# A helical minibinder against a DUF1311 domain

The binder covered a mostly helical surface of a DUF1311 domain-containing protein from Sphingomonadaceae. Aromatic, methionine and leucine side chains formed a nonpolar patch there, bordered by a glycine-rich loop and a polar stretch nearer the N-terminus.

Target sequence: MLGPILLAAMQFIPNATTCADSGNLPQQMMNACAAWDFEQADAELNATWPVVLDYVRTHLSEEFAWDERPSGEERLRAAQRAWITLRDEHCGVWAYHMRGGTAEPLLFHACKTRMTRERIEELRALMIEDQ

Starting binder, 87 residues: DDDERERFERFVELTGLDEDQLEALARSLRQELREYEEQYDEDGRDDPEARARYRATLRFLRRLIRYLRARDDDNDEDLRELARFVQ

Backbone model:
């Protein structure tokens, strides 16, 4: 039989309301709220990406006969792929301060949320001209 | 060591967790340490990996409590109890 805390965790649905005061929640629910926070940051990144990509295609990807280097779009896509790997591995290491403990997922998702929000700002900063 | 304290403070700031969340983390770590102690008392089994994790968790918890106490001017009773636990 599942205990009361485990059963409550199985029915806990993280959202803006249930996570508003996550410091009063058991660790498993704090972990779920941290994962939810990352899902919000990731969703914001996914919403930001096509806007920035379109800007880079339009303003930073012109071809020139004198320059055969990759387009801005090609470089941006490569940068984003490398950045995703960097984020996930760095935050894995970061979370190893609590490796094997119940708080490891908390640290992992908090780290990914921070890096993802910083990346969103870096991507937006490429768009120096008003839309 | 001032340098070590400053590095831990930077680590905590980068988590983005507020003080209520950090206190909840401290309570969770205390619970994990208590569970290890109870298991060891019951089994008597030497488990080097569990002992290493216990020691790492205790060191982290001590630093976390020091961080929280430096920022708490309102005599948080839960924080005082945590501080006694790690002494």
């Amino acid at each position: 039989m599942l205990g009361p805390i485990l059963l409550a965790a199985m029915q806990f649905i993280p959202n803006a309301t249930t996570c508003a005061d996550s410091g009063n929640l058991p660790q498993q629910m704090m972990n779920a709220c941290a994962a939810w926070d990352f899902e919000q940051a990731d969703a914001e990144l996914n919403a930001t990406w096509p806007v920035v990509l379109d800007y880079v295609r339009t303003h930073l990807s012109e071809e020139f006969a004198w320059d055969e280097r990759p387009s801005g779009e090609e470089r941006l896509r490569a940068a984003q792929r490398a950045w995703i790997t960097l984020r996930d591995e760095h935050c894995g290491v970061w979370a190893y301060h609590m490796r094997g403990g119940t708080a490891e997922p908390l640290l992992f998702h908090a780290c990914k949320t921070r890096m993802t929000r910083e990346r969103i700002e870096e991507l937006r900063a490429l768009m120096i001209e008003d839309q | 060591d001032d340098d070590e304290r400053e590095r831990f403070e930077r680590f905590v700031e980068l988590t983005g967790l507020d003080e209520d969340q950090l206190e909840a983390l401290a309570r969770s770590l205390r619970q994990e340490l208590r569970e290890y102690e109870e298991q060891y008392d019951e089994d008597g089994r030497d488990d080097p990996e569990a002992r290493a994790r216990y020691r790492a968790t205790l060191r982290f918890l001590r630093r976390l409590i020091r961080y929280l106490r430096a920022r708490d001017d309102d005599n948080d009773e839960d924080l005082r109890e945590l501080a006694r636990f790690v002494q």

Binder helix 1 lay against target W94 and H97, helix 2 ran from target S22 to T102, and helix 3 reached target H97, M98 and G100. All structures and effects on binding described here were computed, not measured. Each mutant was made from, and compared with, the working design, meaning the best design up to that point. Changed positions always belong to the binder.

## The nonpolar patch and its borders

The first mutant combined F to L at position 11, R to Q at 27, R to K at 53 and F to N at 60. F11 had rested on target W94 and H97, R27 had grazed G23, R53 had lain against G100, and F60 had covered H97 and M98. Predicted affinity decreased sharply, and no reliable binding mode emerged. Removing both rings from around target H97 may have been costly.

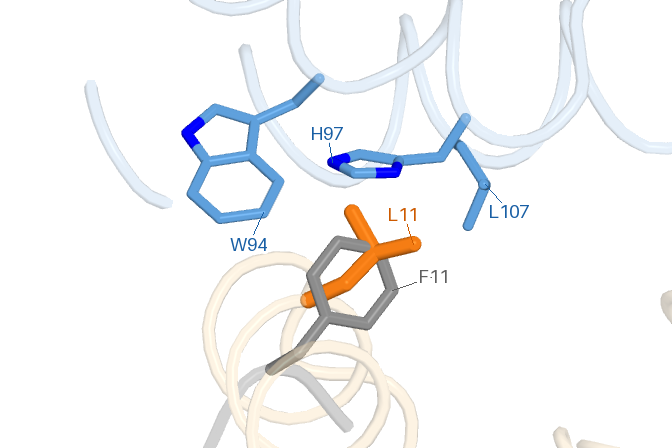
F to L at position 11 beside target W94, H97 and L107, with the old side chain gray, the new one orange and target residues blue. Here and below, any dashes link polar atoms that lie close in one sampled model; some don't hold up in repeat predictions, and the text doesn't count them.

Next came L to I at position 14, D to E at 20, S to A at 28 and F to T at 60. L14 had contacted target W94 and R114, D20 had sat near the like-charged D21, S28 had hydrogen-bonded to Q27, and F60 had met H97 and M98. This was a much poorer predicted binder, with uncertain placement. Alanine could not supply serine's hydrogen bond, and threonine offered less nonpolar surface than phenylalanine.

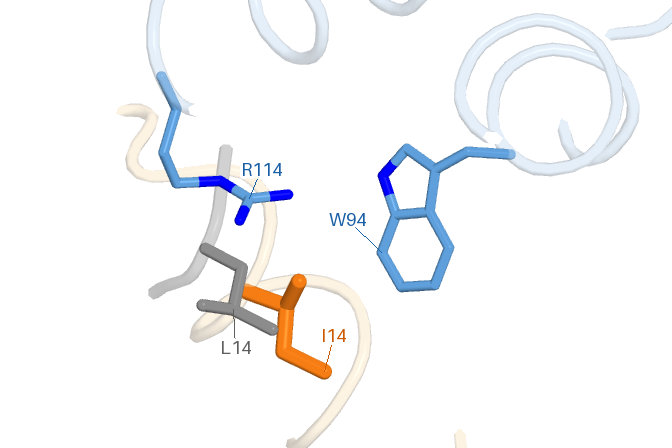
L to I at position 14, with target W94 and R114.

Another mutant carried T to I at position 15, L to K at 17, R to Y at 27 and E to D at 32. T15 had brushed target W94, L107 and A110, and R27 had brushed G23. L17 had leaned on L106, while E32 had hydrogen-bonded to T102. It ranked far lower and had no dependable pose. Lysine may have suited the nonpolar contact badly, and the shorter aspartate may have fallen short of target T102.

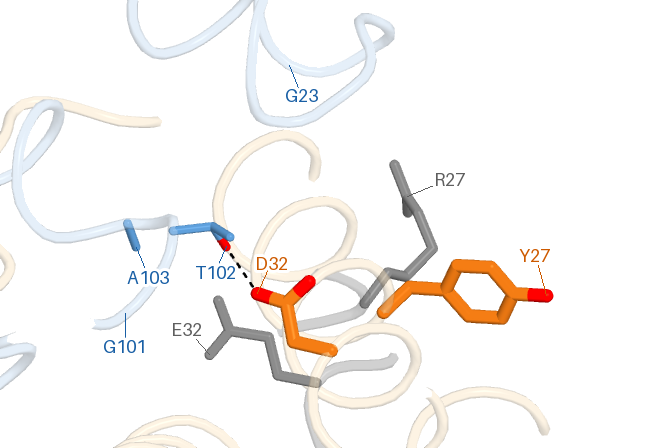
E to D at position 32 and R to Y at 27, with target G23, G101, T102 and A103.

L to I at position 14 and L to I at 29 replaced leucines that had touched target W94 and R114, and M98, respectively. The predicted effect was negative, and the interface could not be placed reliably. Isoleucine is similarly nonpolar, but branches closer to the backbone, which may have disturbed either helix or its fit.

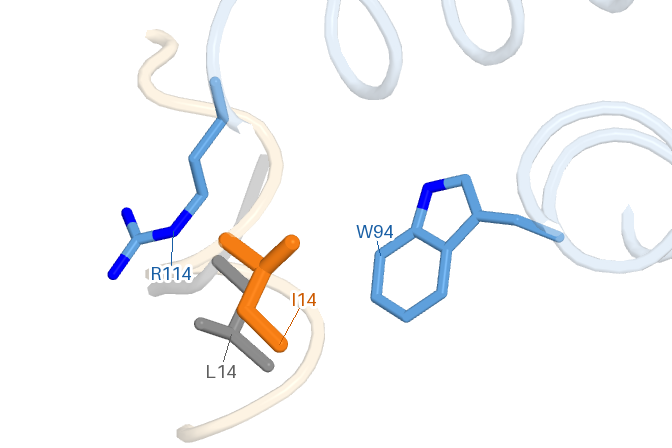
L to I at position 14, next to target W94 and R114.

F to W at position 11, L to R at 17, A to Q at 24 and F to W at 60 were tried together. The phenylalanines had flanked target H97, L17 had met L106, and A24 had nestled against G23 and M30. The set was predicted to diminish binding greatly and gave no trustworthy complex. Every replacement was larger, so crowding was plausible.

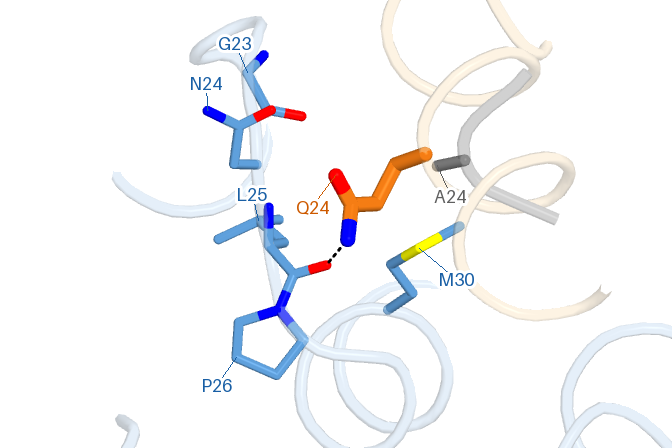
A to Q at position 24, with target G23, N24, L25, P26 and M30.

## The central helix and the glycine-rich loop

L to M at position 17 accompanied L to Y at 25, E to R at 32 and F to W at 60. L17 had touched target L106, binder L25 had skimmed Q27, M30, A103 and L106, E32 had bonded to T102, and F60 had covered H97 and M98. The mutant ranked much lower, its orientation unresolved. Reversing the charge at 32 could have broken the link to the loop, though added bulk elsewhere was also suspect.

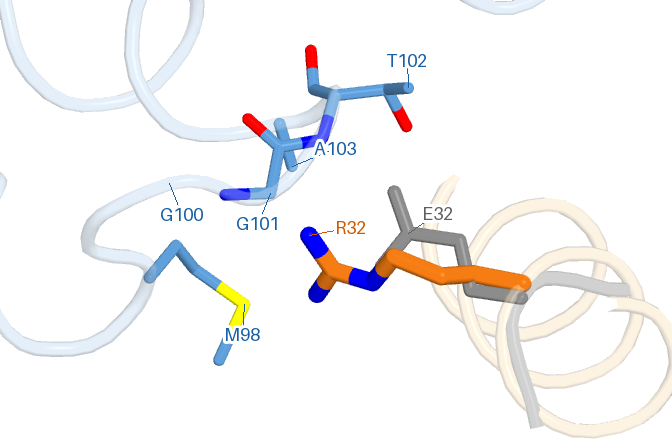
E to R at position 32, overlaid on the earlier pose, with target M98 and G100 to A103.

The next mutant had S to F at position 28, L to V at 29, E to V at 32 and F to L at 60. S28 and E32 had hydrogen-bonded to target Q27 and T102, while L29 and F60 had shared M98. Predicted affinity fell steeply, leaving no credible pose. Two hydrogen-bonding groups had gone, and both side chains around target M98 had shrunk.

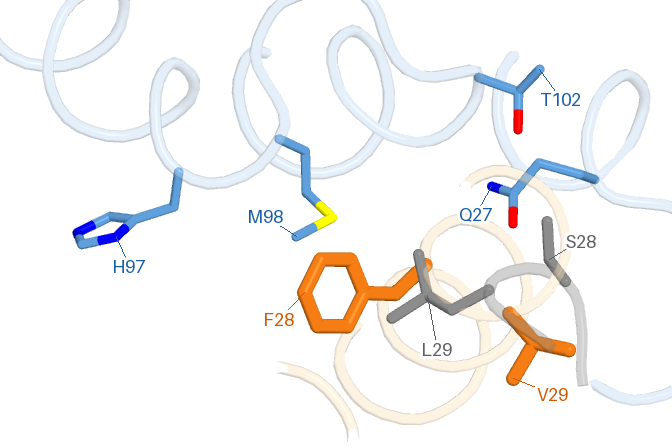
S to F at position 28 and L to V at 29, overlaid on the earlier pose, with target Q27, H97, M98 and T102.

F to W at position 11, T to M at 15, L to F at 25 and L to F at 29 enlarged four side chains. F11 had rested on target W94 and H97 and L29 on M98, while positions 15 and 25 had made glancing contacts, including L107 and L106 respectively. The predicted effect was strongly negative, with no clear docking arrangement. Their combined volume may have exceeded the available space.

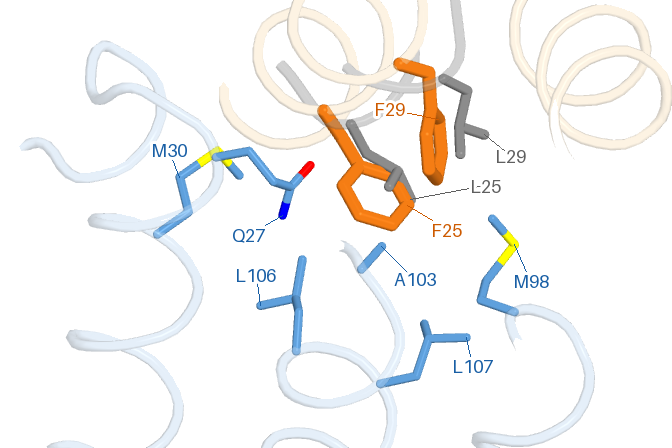
L to F at positions 25 and 29, with target Q27, M30, M98, A103, L106 and L107.

S to D at position 28 and E to L at 32 altered the hydrogen-bond partners of target Q27 and T102. The result was a far poorer predicted binder whose position remained uncertain. Leucine cannot hydrogen-bond through its side chain, so losing the T102 link was one likely cause.

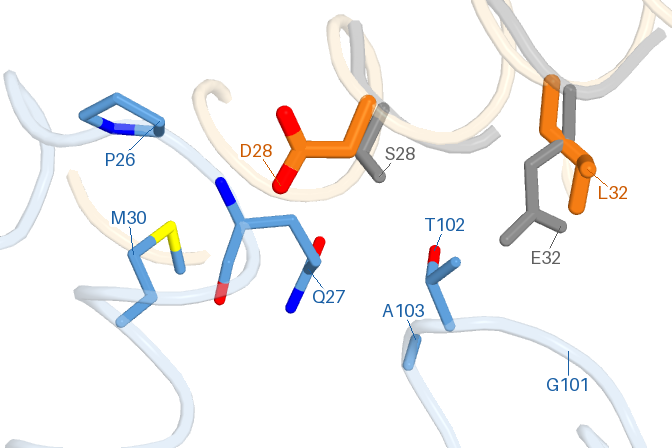
E to L at position 32 and S to D at 28, overlaid on the earlier pose, with target P26, Q27, M30, G101 and T102.

## Contacts around target W94 and G23

F to L at position 11 was paired with A to V at 24. The ring had met target W94 and H97, and the alanine G23 and M30. This mutant ranked far lower and lacked a convincing pose. Lost aromatic contact, a branched side chain pressed against target G23, or both could have been responsible.

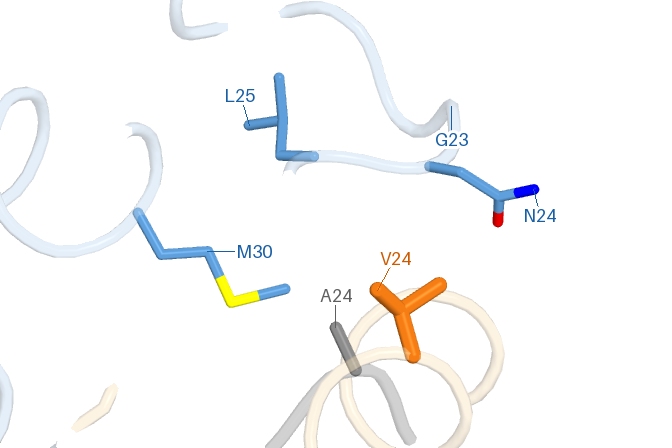
A to V at position 24, with target G23, N24, L25 and M30.

V to A at position 12, L to R at 14, A to H at 56 and D to E at 78 followed. Only L14 had steadily touched the target, at W94 and R114. Predicted affinity decreased. Without a reliable model of the complex, the loss could not be traced to any one change.

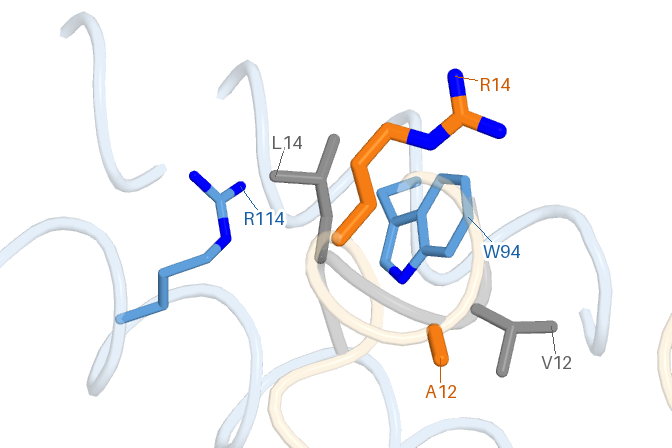
L to R at position 14 and V to A at 12, with target W94 and R114.

L to V at position 14, S to N at 28, L to I at 29 and E to A at 32 replaced residues contacting target W94 and R114, Q27, M98 and T102, respectively. The combination was predicted to diminish binding, and its pose was doubtful. Branching near the backbone and the missing carboxylate were both possible causes. The starting sequence was still the working design.

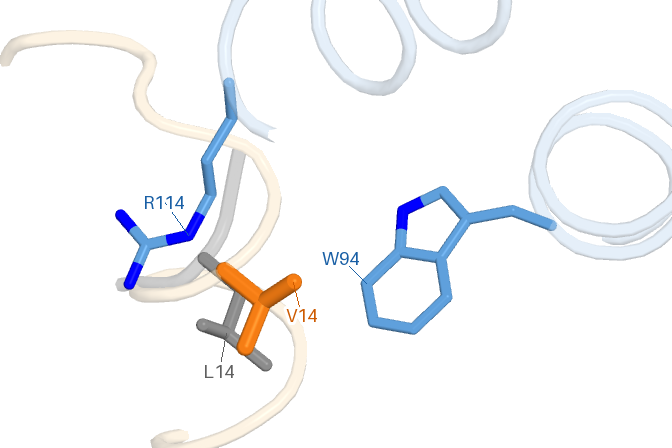
L to V at position 14, with target W94 and R114.

## The rim of the interface

T to H at position 57 changed a helix 3 residue that had made no lasting target contact. The predicted effect was positive. H57 lay against target M98 and hydrogen-bonded to the backbone of R99, while binder T15 gained a hydrogen bond to target W94. The longer, polar ring apparently bridged a gap that threonine could not. This mutant became the working design.

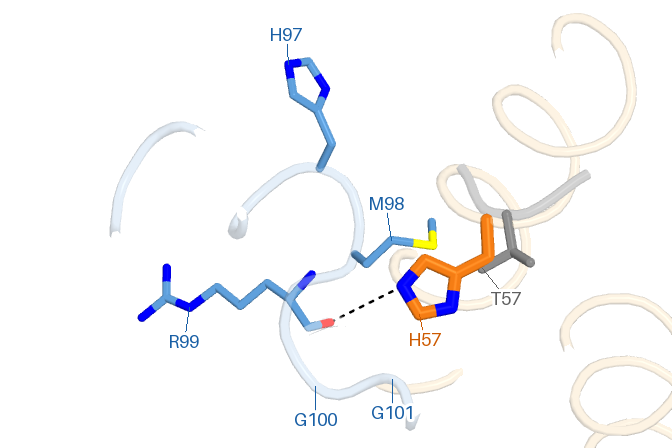
T to H at position 57, with target H97, M98, R99, G100 and G101.

E to A at position 9, D to H at 20, A to G at 24 and D to R at 41 came next. D20 had grazed target G23, A24 had sat against G23 and M30, and the other two had no steady contacts. The mutant ranked higher, and all four changes were kept. H20 hydrogen-bonded to target D21, G24 made only light contacts, and binder L25 settled onto target L106. Replacing an acid near target D21 probably helped, and glycine may have allowed a closer approach, but neither was tested alone.

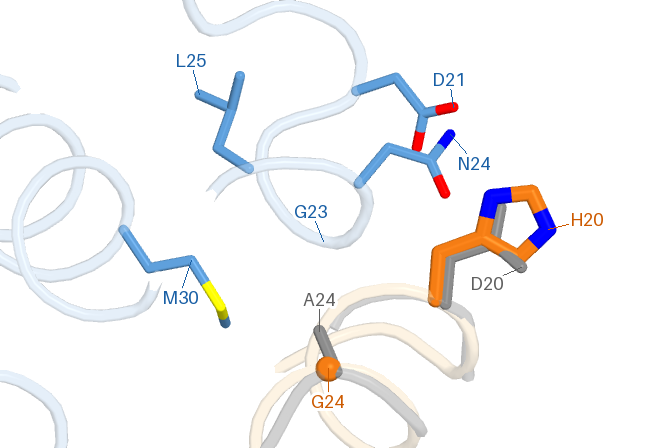
A to G at position 24 and D to H at 20, with target D21, G23, N24, L25 and M30.

L to R at position 14 was then combined with S to N at 28. L14 had touched target W94 and R114, bonding to the latter through its backbone, and S28 had bonded to Q27. This was a better predicted binder and became the working design. R14 preserved leucine's contacts, while N28 kept target Q27, reached P26 and hydrogen-bonded to the backbone of target L25. Binder H20 also met target G23, although binder T15 lost its bond to W94. The amide's extra reach may explain the gain. Both changes had appeared in lower-ranking mutants, so their value seemed to depend on the accompanying residues.

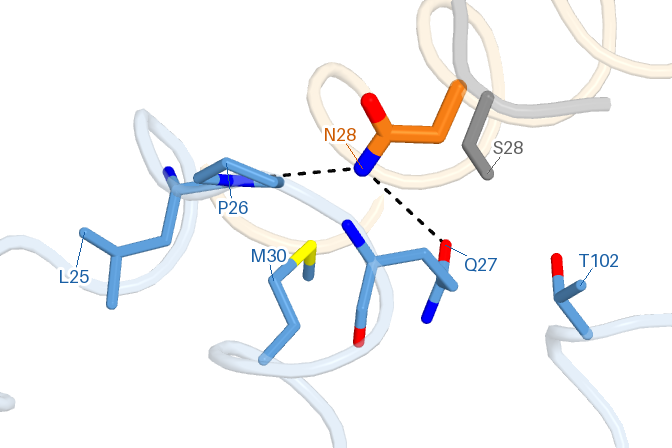
S to N at position 28, with target L25, P26, Q27, M30 and T102.

F to Y at position 11, T to S at 15, Y to R at 36 and D to E at 74 were introduced together. F11 had rested on target W94 and H97, and T15 on W94; the others had no persistent contacts. Predicted affinity increased, and all four were carried forward. Y11 retained the ring contacts and added hydrogen bonds to target W94, including its backbone, while S15 touched the target only lightly. The added hydroxyl was a plausible contributor, though it was not isolated.

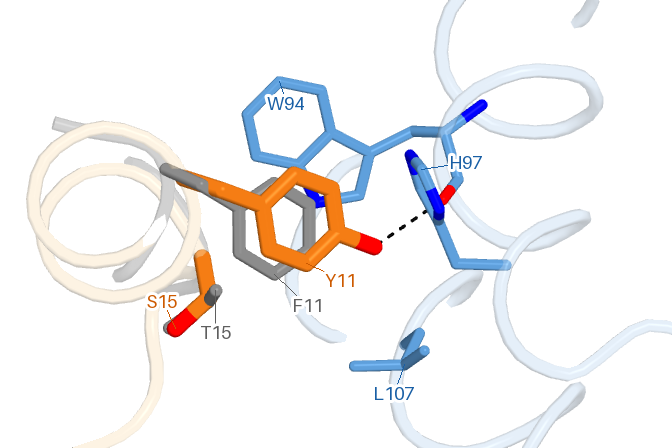
F to Y at position 11 and T to S at 15, with target W94, H97 and L107.

## Around target L106 and binder helix 3

L to F at position 25 and F to I at 60 replaced residues lying on target L106 and on H97 and M98, respectively. Predicted binding was essentially unchanged, and the working design stayed. F25 spread across target M98, A103, L106 and L107, and I60 kept its predecessor's partners. Either both were tolerated or the larger side chain compensated for the smaller.

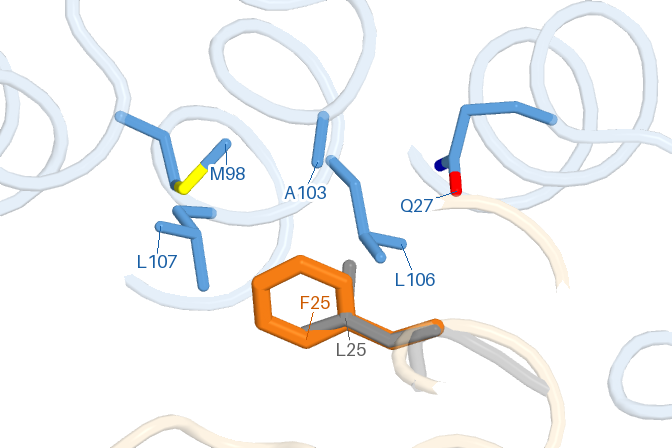
L to F at position 25, with target Q27, M98, A103, L106 and L107.

E to A at position 49 removed a charge that had no steady target partner. The predicted effect was neutral, and the change was not kept. Alanine made no stable contact either, consistent with a position outside the interface.

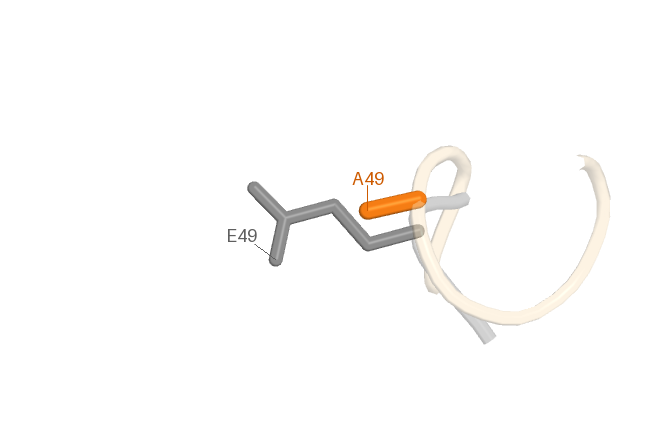
E to A at position 49, with no target residue close enough to be drawn.

G to N at position 16 and L to K at 17 altered the loop after helix 1. G16 had brushed target A110, and L17 had lain on L106 and A110. The pair was predicted to diminish binding severely and was discarded. N16 grazed target L106, and K17 lost steady contact. Binder Y11 gave up its W94 bonds and H97 contact for a bond to target H90, binder F8 met W94, and binder R10 approached the like-charged target R114. Losing the leucine anchor or glycine's flexibility probably displaced helix 1.

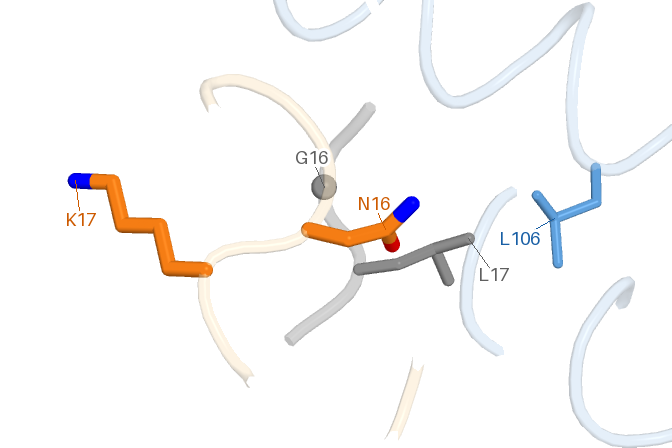
L to K at position 17 and G to N at 16, with the old binder overlaid on the new pose, beside target L106.

## The resulting interface

The best design was the one that introduced Y11, S15, R36 and E74. It ranked far higher than the start, and its interface was predicted with confidence.

Final sequence: DDDERERFARYVERSGLDEHQLEGLARNLRQELREREEQYREDGRDDPEARARYRAHLRFLRRLIRYLRARDDENDEDLRELARFVQ

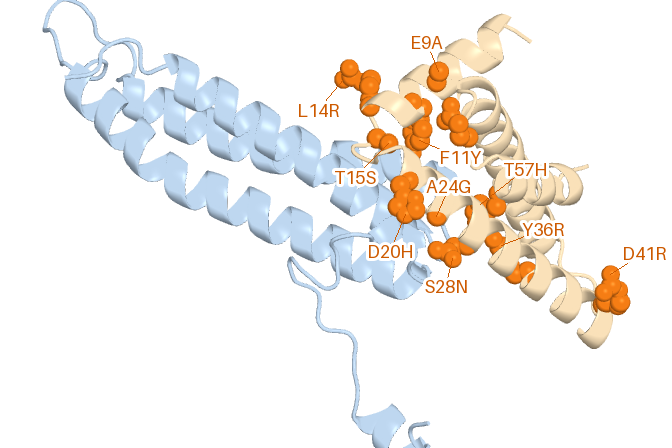
The whole final complex, with the target pale blue, the binder pale orange and side chains differing from the start as orange spheres.

The predictions favored a nonpolar center ringed by hydrogen bonds. In the center, tyrosine at binder position 11 suited target W94 and H97, leucine at 17 covered L106 and A110, and leucine at 29 met M98. Positions 25 and 60 suited sizeable nonpolar side chains, either leucine with phenylalanine or phenylalanine with isoleucine. Leucine and arginine at 14 both reached target W94, although arginine ended near the like-charged R114.

At the rim, the predictions favored histidine at 20 for target D21, asparagine at 28 for target L25 to Q27, glutamate at 32 for target T102, and a very small residue at 24. Histidine at 57, reaching target M98 and R99, was the only individually demonstrated gain in predicted binding.

They disfavored mutants with a positive charge at 17, leucine or tryptophan at 11, anything larger than alanine at 24, or replacements of L29 or E32. Those changes always came with others, so each warning applied most firmly to the combinations tried.